The target is the pectin degradation repressor KdgR from Coriobacteriia: MPSRYNPAGHRSTLRVLSIFEALSATKSGLTMAEICRIVGAPKSSLFSILHTMADSDYVSYDETTGRYSIGLKTYLLGKAFDRESGGLSSFETAMRKIVASCGETCQLGVLDHGRVLYISRVDSPQHIRLSSEIGKTLPAHCTAIGKAILSRWDEELVRSLLPVPFEKTTEHAVKNMDDLMRQLEEVRRCGFAYDHQEMAEGVECVAVPIEKGGRLYGLSVSVPAYRFDTEVQNGVEHALSDAKDQLKHVS

The starting design is a 65-residue minibinder: SRDAEVEALSRFFEEYGTDEQVALFQRLKSRFKALPPSDEEGRRNELRQMRVLQDYVLRKRLASR

The two are predicted to dock like this:
Amino acid sequence: MPSRYNPAGHRSTLRVLSIFEALSATKSGLTMAEICRIVGAPKSSLFSILHTMADSDYVSYDETTGRYSIGLKTYLLGKAFDRESGGLSSFETAMRKIVASCGETCQLGVLDHGRVLYISRVDSPQHIRLSSEIGKTLPAHCTAIGKAILSRWDEELVRSLLPVPFEKTTEHAVKNMDDLMRQLEEVRRCGFAYDHQEMAEGVECVAVPIEKGGRLYGLSVSVPAYRFDTEVQNGVEHALSDAKDQLKHVS
Amino acid sequence: SRDAEVEALSRFFEEYGTDEQVALFQRLKSRFKALPPSDEEGRRNELRQMRVLQDYVLRKRLASR
């Protein structure tokens, strides 16, 4: 039973979480100076926190480069999540099949406070391809994954919980809640959510909602706009539908 | 069971929900209770909405973000 005080959070705890988020967004780690800048805290405040995190193996420190990165114990926490949630492996198997079928990058995400959190990705094998970083967040209202998940929410929940006014992205993005609701009704009717260059110019995305283990996910394929035609769209939709059907049969 | 899960959610929102969140939960609960137990799809859908609201309440909002 969750029982906790959380109107503003504890400052030191928030800093730990922010450090983890900053480190997860990079492949090569971050120096103390870089962490201080990203977290918005002085070195004197972060030194003991980082020392503790490194001593306990949640963070790794490379003395040669002076860089901190995600440590082994944090990886082991992720494995515990995989055991409890039924794991992400069934999703990743389905995602690899999608990429093999359509040749385009496939991504898996969840919603977190009005933003899409990407939790898995299988890259396109093509030389020119789209990529996003695991752990990064994007606004739900203009992403295919976000709209796919929101289509499974009750309208009152969407209006109550999704932040307004909408963060501005491209000129193609939905402008207000009423327009979003119309798009969500289309998603419910046709089974697919679209991001037609709403998040970024030159990027087209198609997504489906997946419910698994009592959680809602969005599964998407991202295609550079220059090669997104009707035949590609049909192939992507077929691949996503097949994956959705297969994931229903995995307990 | 779905009924047991809804009861656990009721206790959760009584303790942690704002007045607005409790009111929203009660509407979802009413819709769930109005469905026949044999309507598995409908009852699962309403339970999903309750879980969405619970997850929103559980997730900490970092005030400094």

The site centers on the target's stretch from Arg152 to Leu161, which mixes charged side chains (Arg152, Asp154, Glu156) with hydrophobic ones (Trp153, Leu157, Leu161). Around it lie Asp112, His113, Glu211, Gly214 and Leu216, and the target's N-terminal segment is also within reach. The binder approaches mainly with helices 2 and 3. All structures and effects on binding described here are computed, and none comes from experiment.

Each variant is compared with the parent, meaning the best design so far. Mutations are always in the binder, and residues numbered above 65 always belong to the target.

Introduced together into helix 3, Leu53→Gln and Ala63→Met greatly weaken the predicted affinity. In the parent, Leu53 rests against the target's Leu157 and Leu161, while Ala63 has no consistent partner. The variant cannot be placed reliably on the target. A polar amide facing two leucines is a plausible cause, though the mutations are not tested separately.

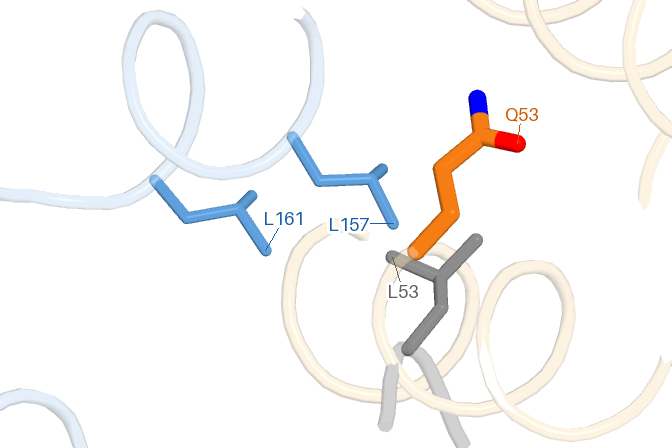
Leu53→Gln is shown beside Leu157 and Leu161, with the old side chain in gray, the new one in orange and target residues in blue. In every panel, a dashed line is a polar contact in that particular model; the text follows the consensus of the predictions, so the two can differ.

For Arg31→Lys, in helix 2, the predicted effect is favorable. Both side chains form a salt bridge with the target's Asp154, but lysine also packs against it. The binder shifts, bringing its Glu41 into a salt bridge with Arg152 while giving up some contacts along helix 3. The benefit may come from this repositioning as much as from the lysine's own contact. This variant becomes the parent.

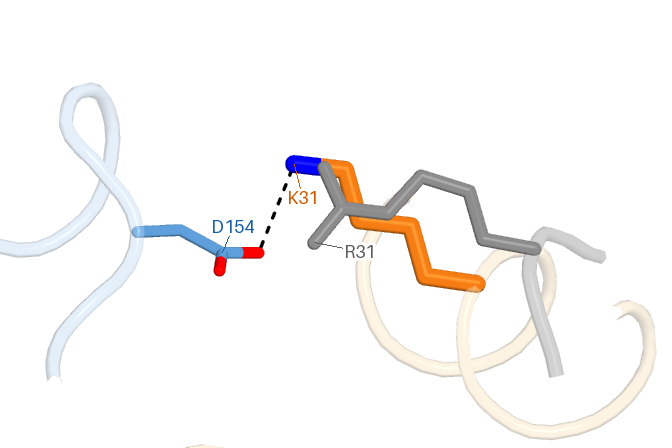
Arg31→Lys is shown with the target's Asp154.

The next variant combines Gln49→Thr and Gln54→Lys in helix 3, and it is modelled as a looser binder than the parent. Gln49 hydrogen-bonds to Asp154, including its backbone, and lies against Trp153, Asp154 and Leu157. Threonine loses the hydrogen bonds and the Trp153 contact, probably because it is too short. The binder also moves and loses its bonds to Arg152. Position 54 has no lasting contact in either form.

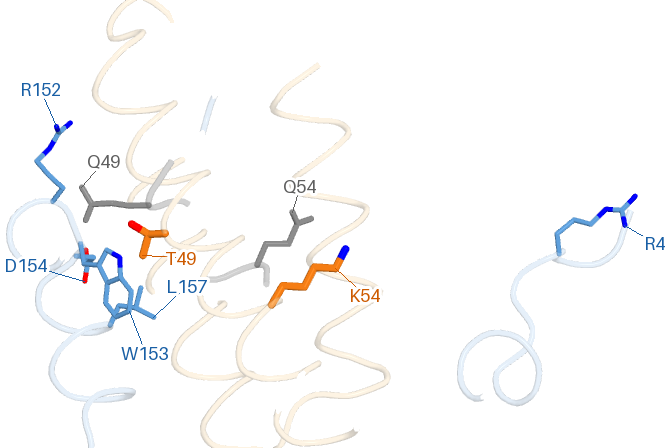
Gln49→Thr and Gln54→Lys are shown with target residues including Trp153, Asp154 and Leu157.

Against the same parent, Arg44→Gln with Gln54→Met computes as worse. Arg44, in helix 3, packs against the target's Glu211 and pairs with its charge. Neutral glutamine instead touches Gly214 and hydrogen-bonds to its backbone, apparently a poor exchange for a salt bridge. Met54 finds no partner, and the binder's Val52 loses contact with Leu157.

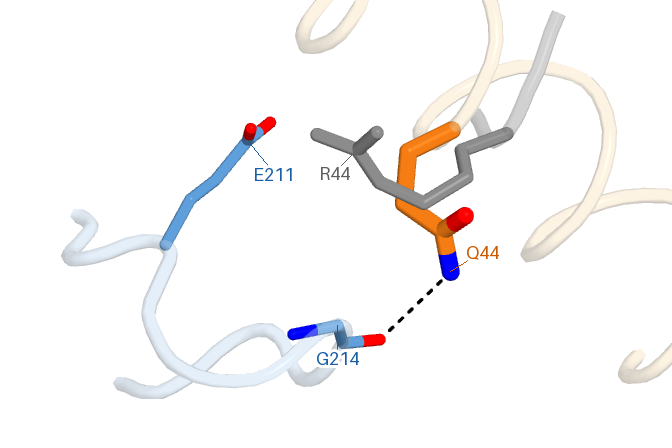
Arg44→Gln is shown with the target's Glu211 and Gly214.

With Asn45→Phe and Arg65→Gln, binding is expected to decrease. Asn45, in helix 3, hydrogen-bonds to the backbone of Arg152, whereas phenylalanine can only lean on that residue. At the binder's C-terminus, Gln65 removes a like-charge pairing with the target's Arg11 and merely grazes the target's Ala8 to His10. Any relief from that repulsion is evidently outweighed, and the shifted binder also loses the Glu41 salt bridge.

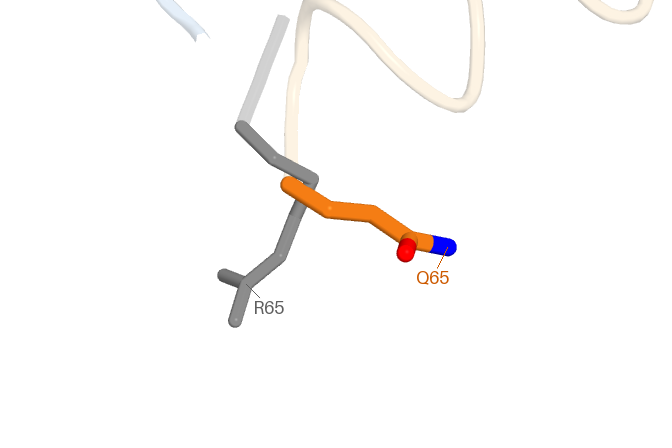
Arg65→Gln is shown with the old binder superimposed on the new pose, and no target residue is near enough to be drawn.

Introducing Glu41→Asn and Tyr56→Asp into helix 3 compromises the predicted affinity. Glu41 pairs with the target's Arg152, although it also sits near the like-charged Glu211, and asparagine engages neither. Asp56 still touches Leu161, but it puts a small charged group where an aromatic ring met a hydrophobic surface. Either mutation could be costly.

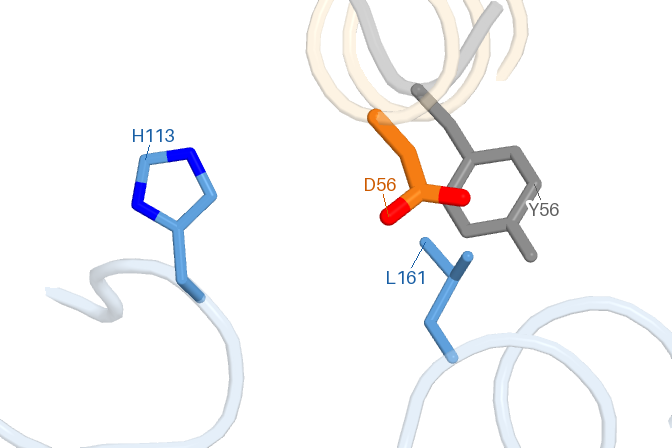
Tyr56→Asp is shown with the target's His113 and Leu161.

For Asn45→Phe alone, the computed effect is unfavorable. Again the ring contacts Arg152 without the backbone hydrogen bond, the binder moves, Glu41 loses its salt bridge and Lys31 stops packing against Asp154. This mutation is therefore sufficient to lower predicted binding, which suggests that a small polar group suits the position better than a bulky ring.

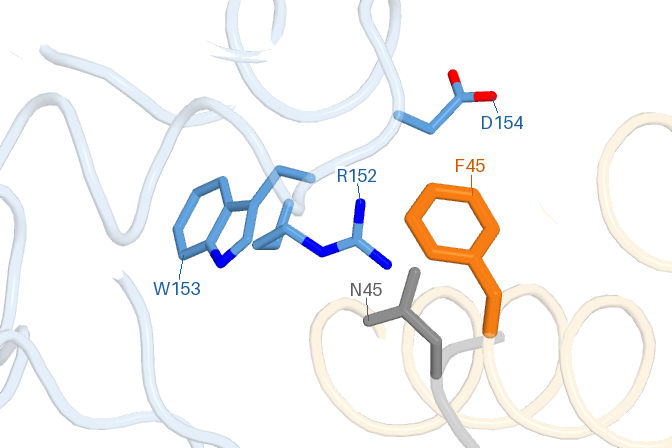
Asn45→Phe is shown with the target's Arg152, Trp153 and Asp154.

The variant carrying Leu28→Met and Glu41→Lys is predicted to bind more loosely than the parent. In helix 2, Leu28 contacts Asp154, while methionine reaches Leu157 instead. The charge reversal at position 41 removes the salt bridge to Arg152, and lysine forms none with the nearby Glu211. Asn45 also loses its hydrogen bond. Both variants that replace Glu41 suggest that its acid is useful, though neither isolates it.

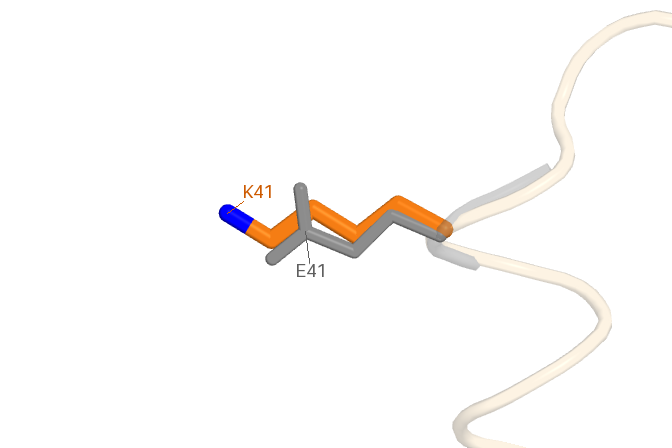
Glu41→Lys is shown with the old binder superimposed on the new pose, with no target residue close enough to appear.

Compared with the parent, Glu15→Phe with Leu53→Tyr is modelled as far worse. Glu15, in helix 1, has no regular partner, while Leu53 lies against the target's Leu157. No dependable pose emerges. Together with the earlier glutamine variant, this hints that position 53 needs a nonpolar side chain of moderate size, although a second mutation is present both times.

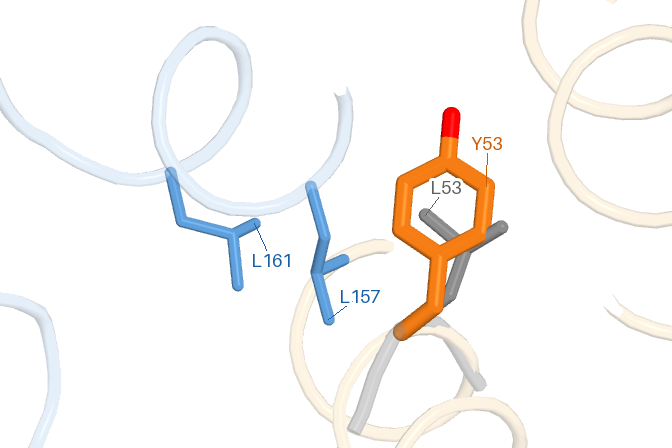
Leu53→Tyr is shown with the target's Leu157 and Leu161.

With Arg27→Glu alone, binding is expected to fall sharply. Arg27, in helix 2, packs against the target's Glu156 and forms a salt bridge with it. The variant has no trustworthy placement, so its contacts cannot be read. The likely reason is that an attractive pair has become two acids facing each other.

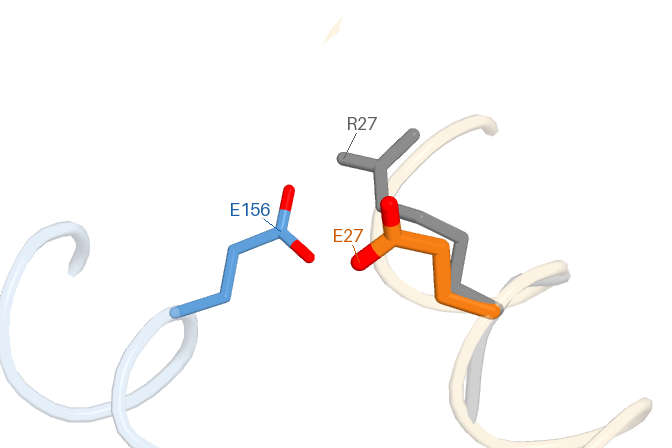
Arg27→Glu is shown near the target's Glu156, with the variant superimposed on the earlier design's pose.

Introduced near the end of helix 3, Leu58→Arg and Leu62→Gln improve the predicted affinity. Position 58 makes no consistent contact before or after. Leu62 only brushes the target's Tyr5, whereas the backbone of Gln62 hydrogen-bonds to the target's Asn6, and the pose shifts. Since this bond does not use the new side chain, the contacts explain little of the gain. Both mutations pass into the new parent.

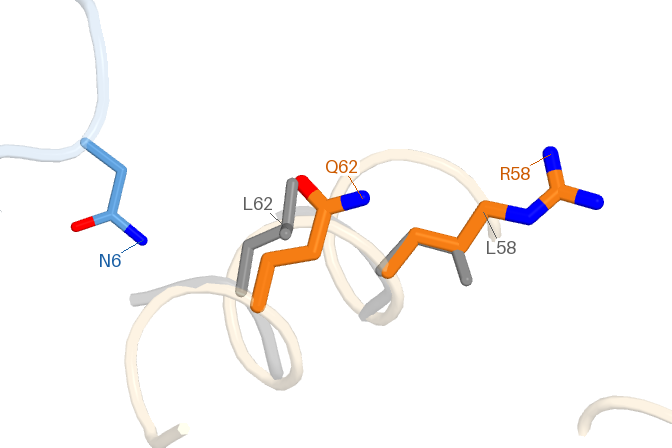
Leu62→Gln and Leu58→Arg are shown with the target's Asn6, with the old binder superimposed on the new pose.

For Glu46→Tyr with Gln62→Leu, which restores that leucine, the predicted effect is favorable. Glu46, in helix 3, has no steady partner, and tyrosine just reaches Asp154. Leu62 trades the Asn6 hydrogen bond for contact with the target's His10. Elsewhere, the binder's Gln49 gains a hydrogen bond to the Arg152 backbone and its Arg59 a salt bridge to Asp112, while some packing on Glu211 and Leu216 is lost. Removing an acid near Asp154 may help, but the credit cannot be divided. This variant becomes the parent.

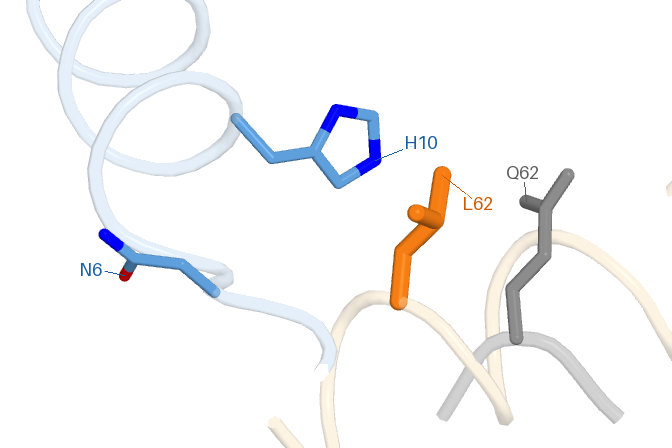
Gln62→Leu is shown with the target's Asn6 and His10.

Combining Asn45→Phe with Gln49→Asn gives a binder that is modelled as looser than this parent. Phenylalanine spreads across Arg152, Trp153 and Asp154 but again gives up the backbone hydrogen bond. Asn49 stays against Trp153 and Leu157 and keeps only one of glutamine's two backbone partners, Asp154. Neither position now hydrogen-bonds to Arg152, and the broader packing apparently does not compensate.

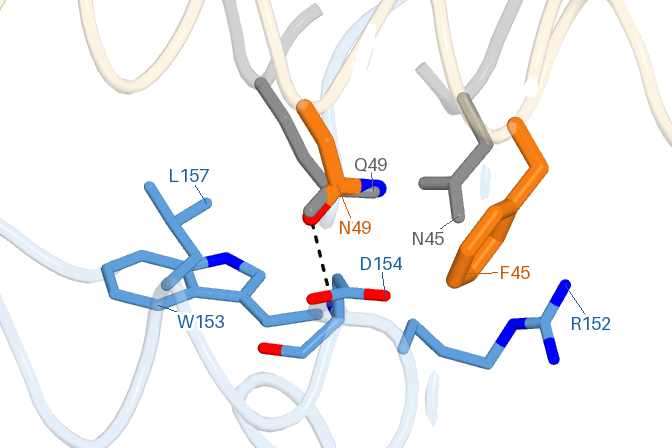
Gln49→Asn and Asn45→Phe are shown with the target's Arg152, Trp153, Asp154 and Leu157.

Set against the same parent, Arg48→Ile with Gln49→Asn computes as better. Arg48, in helix 3, forms a salt bridge with Glu211 and a hydrogen bond to the Gly214 backbone, but it sits close to the target's positive Arg152. Isoleucine gives up those bonds, removes the like-charge pairing and fits against Glu211, Gly214 and Leu216. With Asn45 present, Asn49 bonds to the backbones of both Arg152 and Asp154, and the binder's Lys31 gains a second salt bridge, to Glu156. Less repulsion and more nonpolar packing plausibly explain the gain, though neither mutation is tested alone. Both are carried forward.

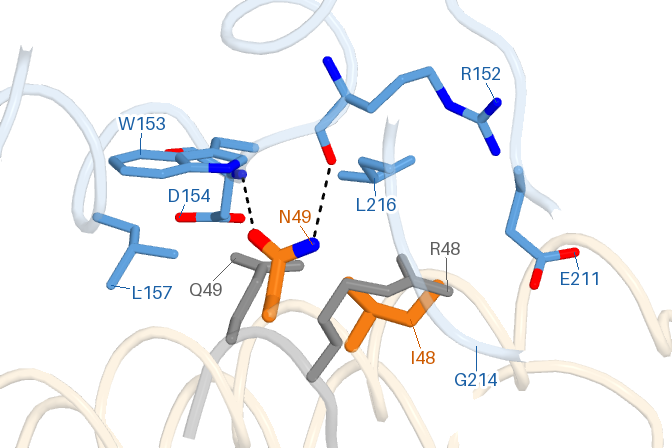
Gln49→Asn and Arg48→Ile are shown with target residues including Arg152, Asp154, Glu211, Gly214 and Leu216.

With Leu62→Met, binding is expected to stay about level. Leu62 has no lasting contact in the current parent, and Met62 forms the backbone hydrogen bond to the target's Asn6 seen earlier with glutamine. That bond therefore seems to add little, and the parent is retained.

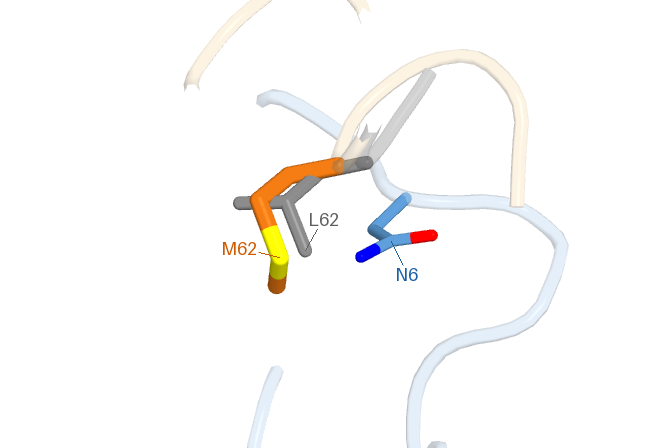
Leu62→Met is shown with the target's Asn6.

Introduced into helix 3, Arg59→Lys roughly conserves the predicted affinity. Lysine keeps the salt bridge to the target's Asp112 and the packing against His113, losing only the hydrogen bond to that histidine. Either basic residue appears to serve, and the parent keeps its arginine.

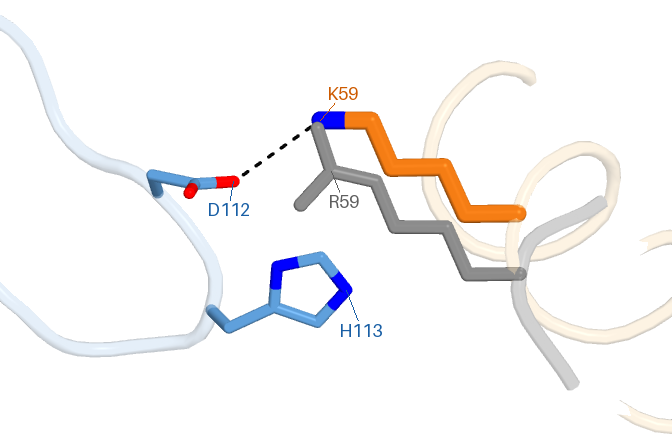
Arg59→Lys is shown with the target's Asp112 and His113.

The best design overall carries Arg31→Lys, Glu46→Tyr, Arg48→Ile, Gln49→Asn and Leu58→Arg. It has a confidently modelled interface and is predicted to bind far better than the starting design: SRDAEVEALSRFFEEYGTDEQVALFQRLKSKFKALPPSDEEGRRNYLINMRVLQDYVRRKRLASR

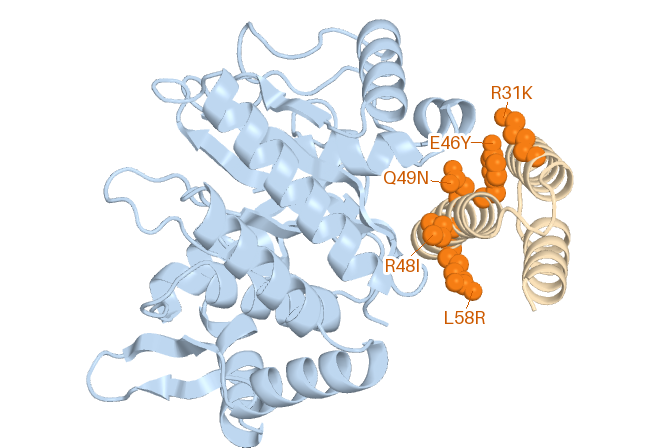
The final complex is shown with the target in pale blue, the binder in pale orange and the side chains that differ from the start as orange spheres.

For this target, the predictions favor a nonpolar center surrounded by complementary charges. The binder's Leu24, Val52, Leu53 and Tyr56 cover the target's Trp153, Leu157 and Leu161, and Ile48 reaches Leu216. Small amides at binder positions 45 and 49 hydrogen-bond to the backbone of Arg152 and Asp154. Around them, the binder's Arg27 pairs with Glu156, Lys31 with Asp154 and Glu156, Glu41 with Arg152, Arg44 with Glu211, and arginine or lysine at 59 with Asp112. Position 62 appears tolerant.

The clearest things to avoid, each tested alone, are an acid at binder position 27 and phenylalanine at 45. With less certainty, because the mutations come in pairs, the predictions also disfavor glutamine or tyrosine at 53, threonine at 49, aspartate at 56, and loss of the native charge at 41 or 44.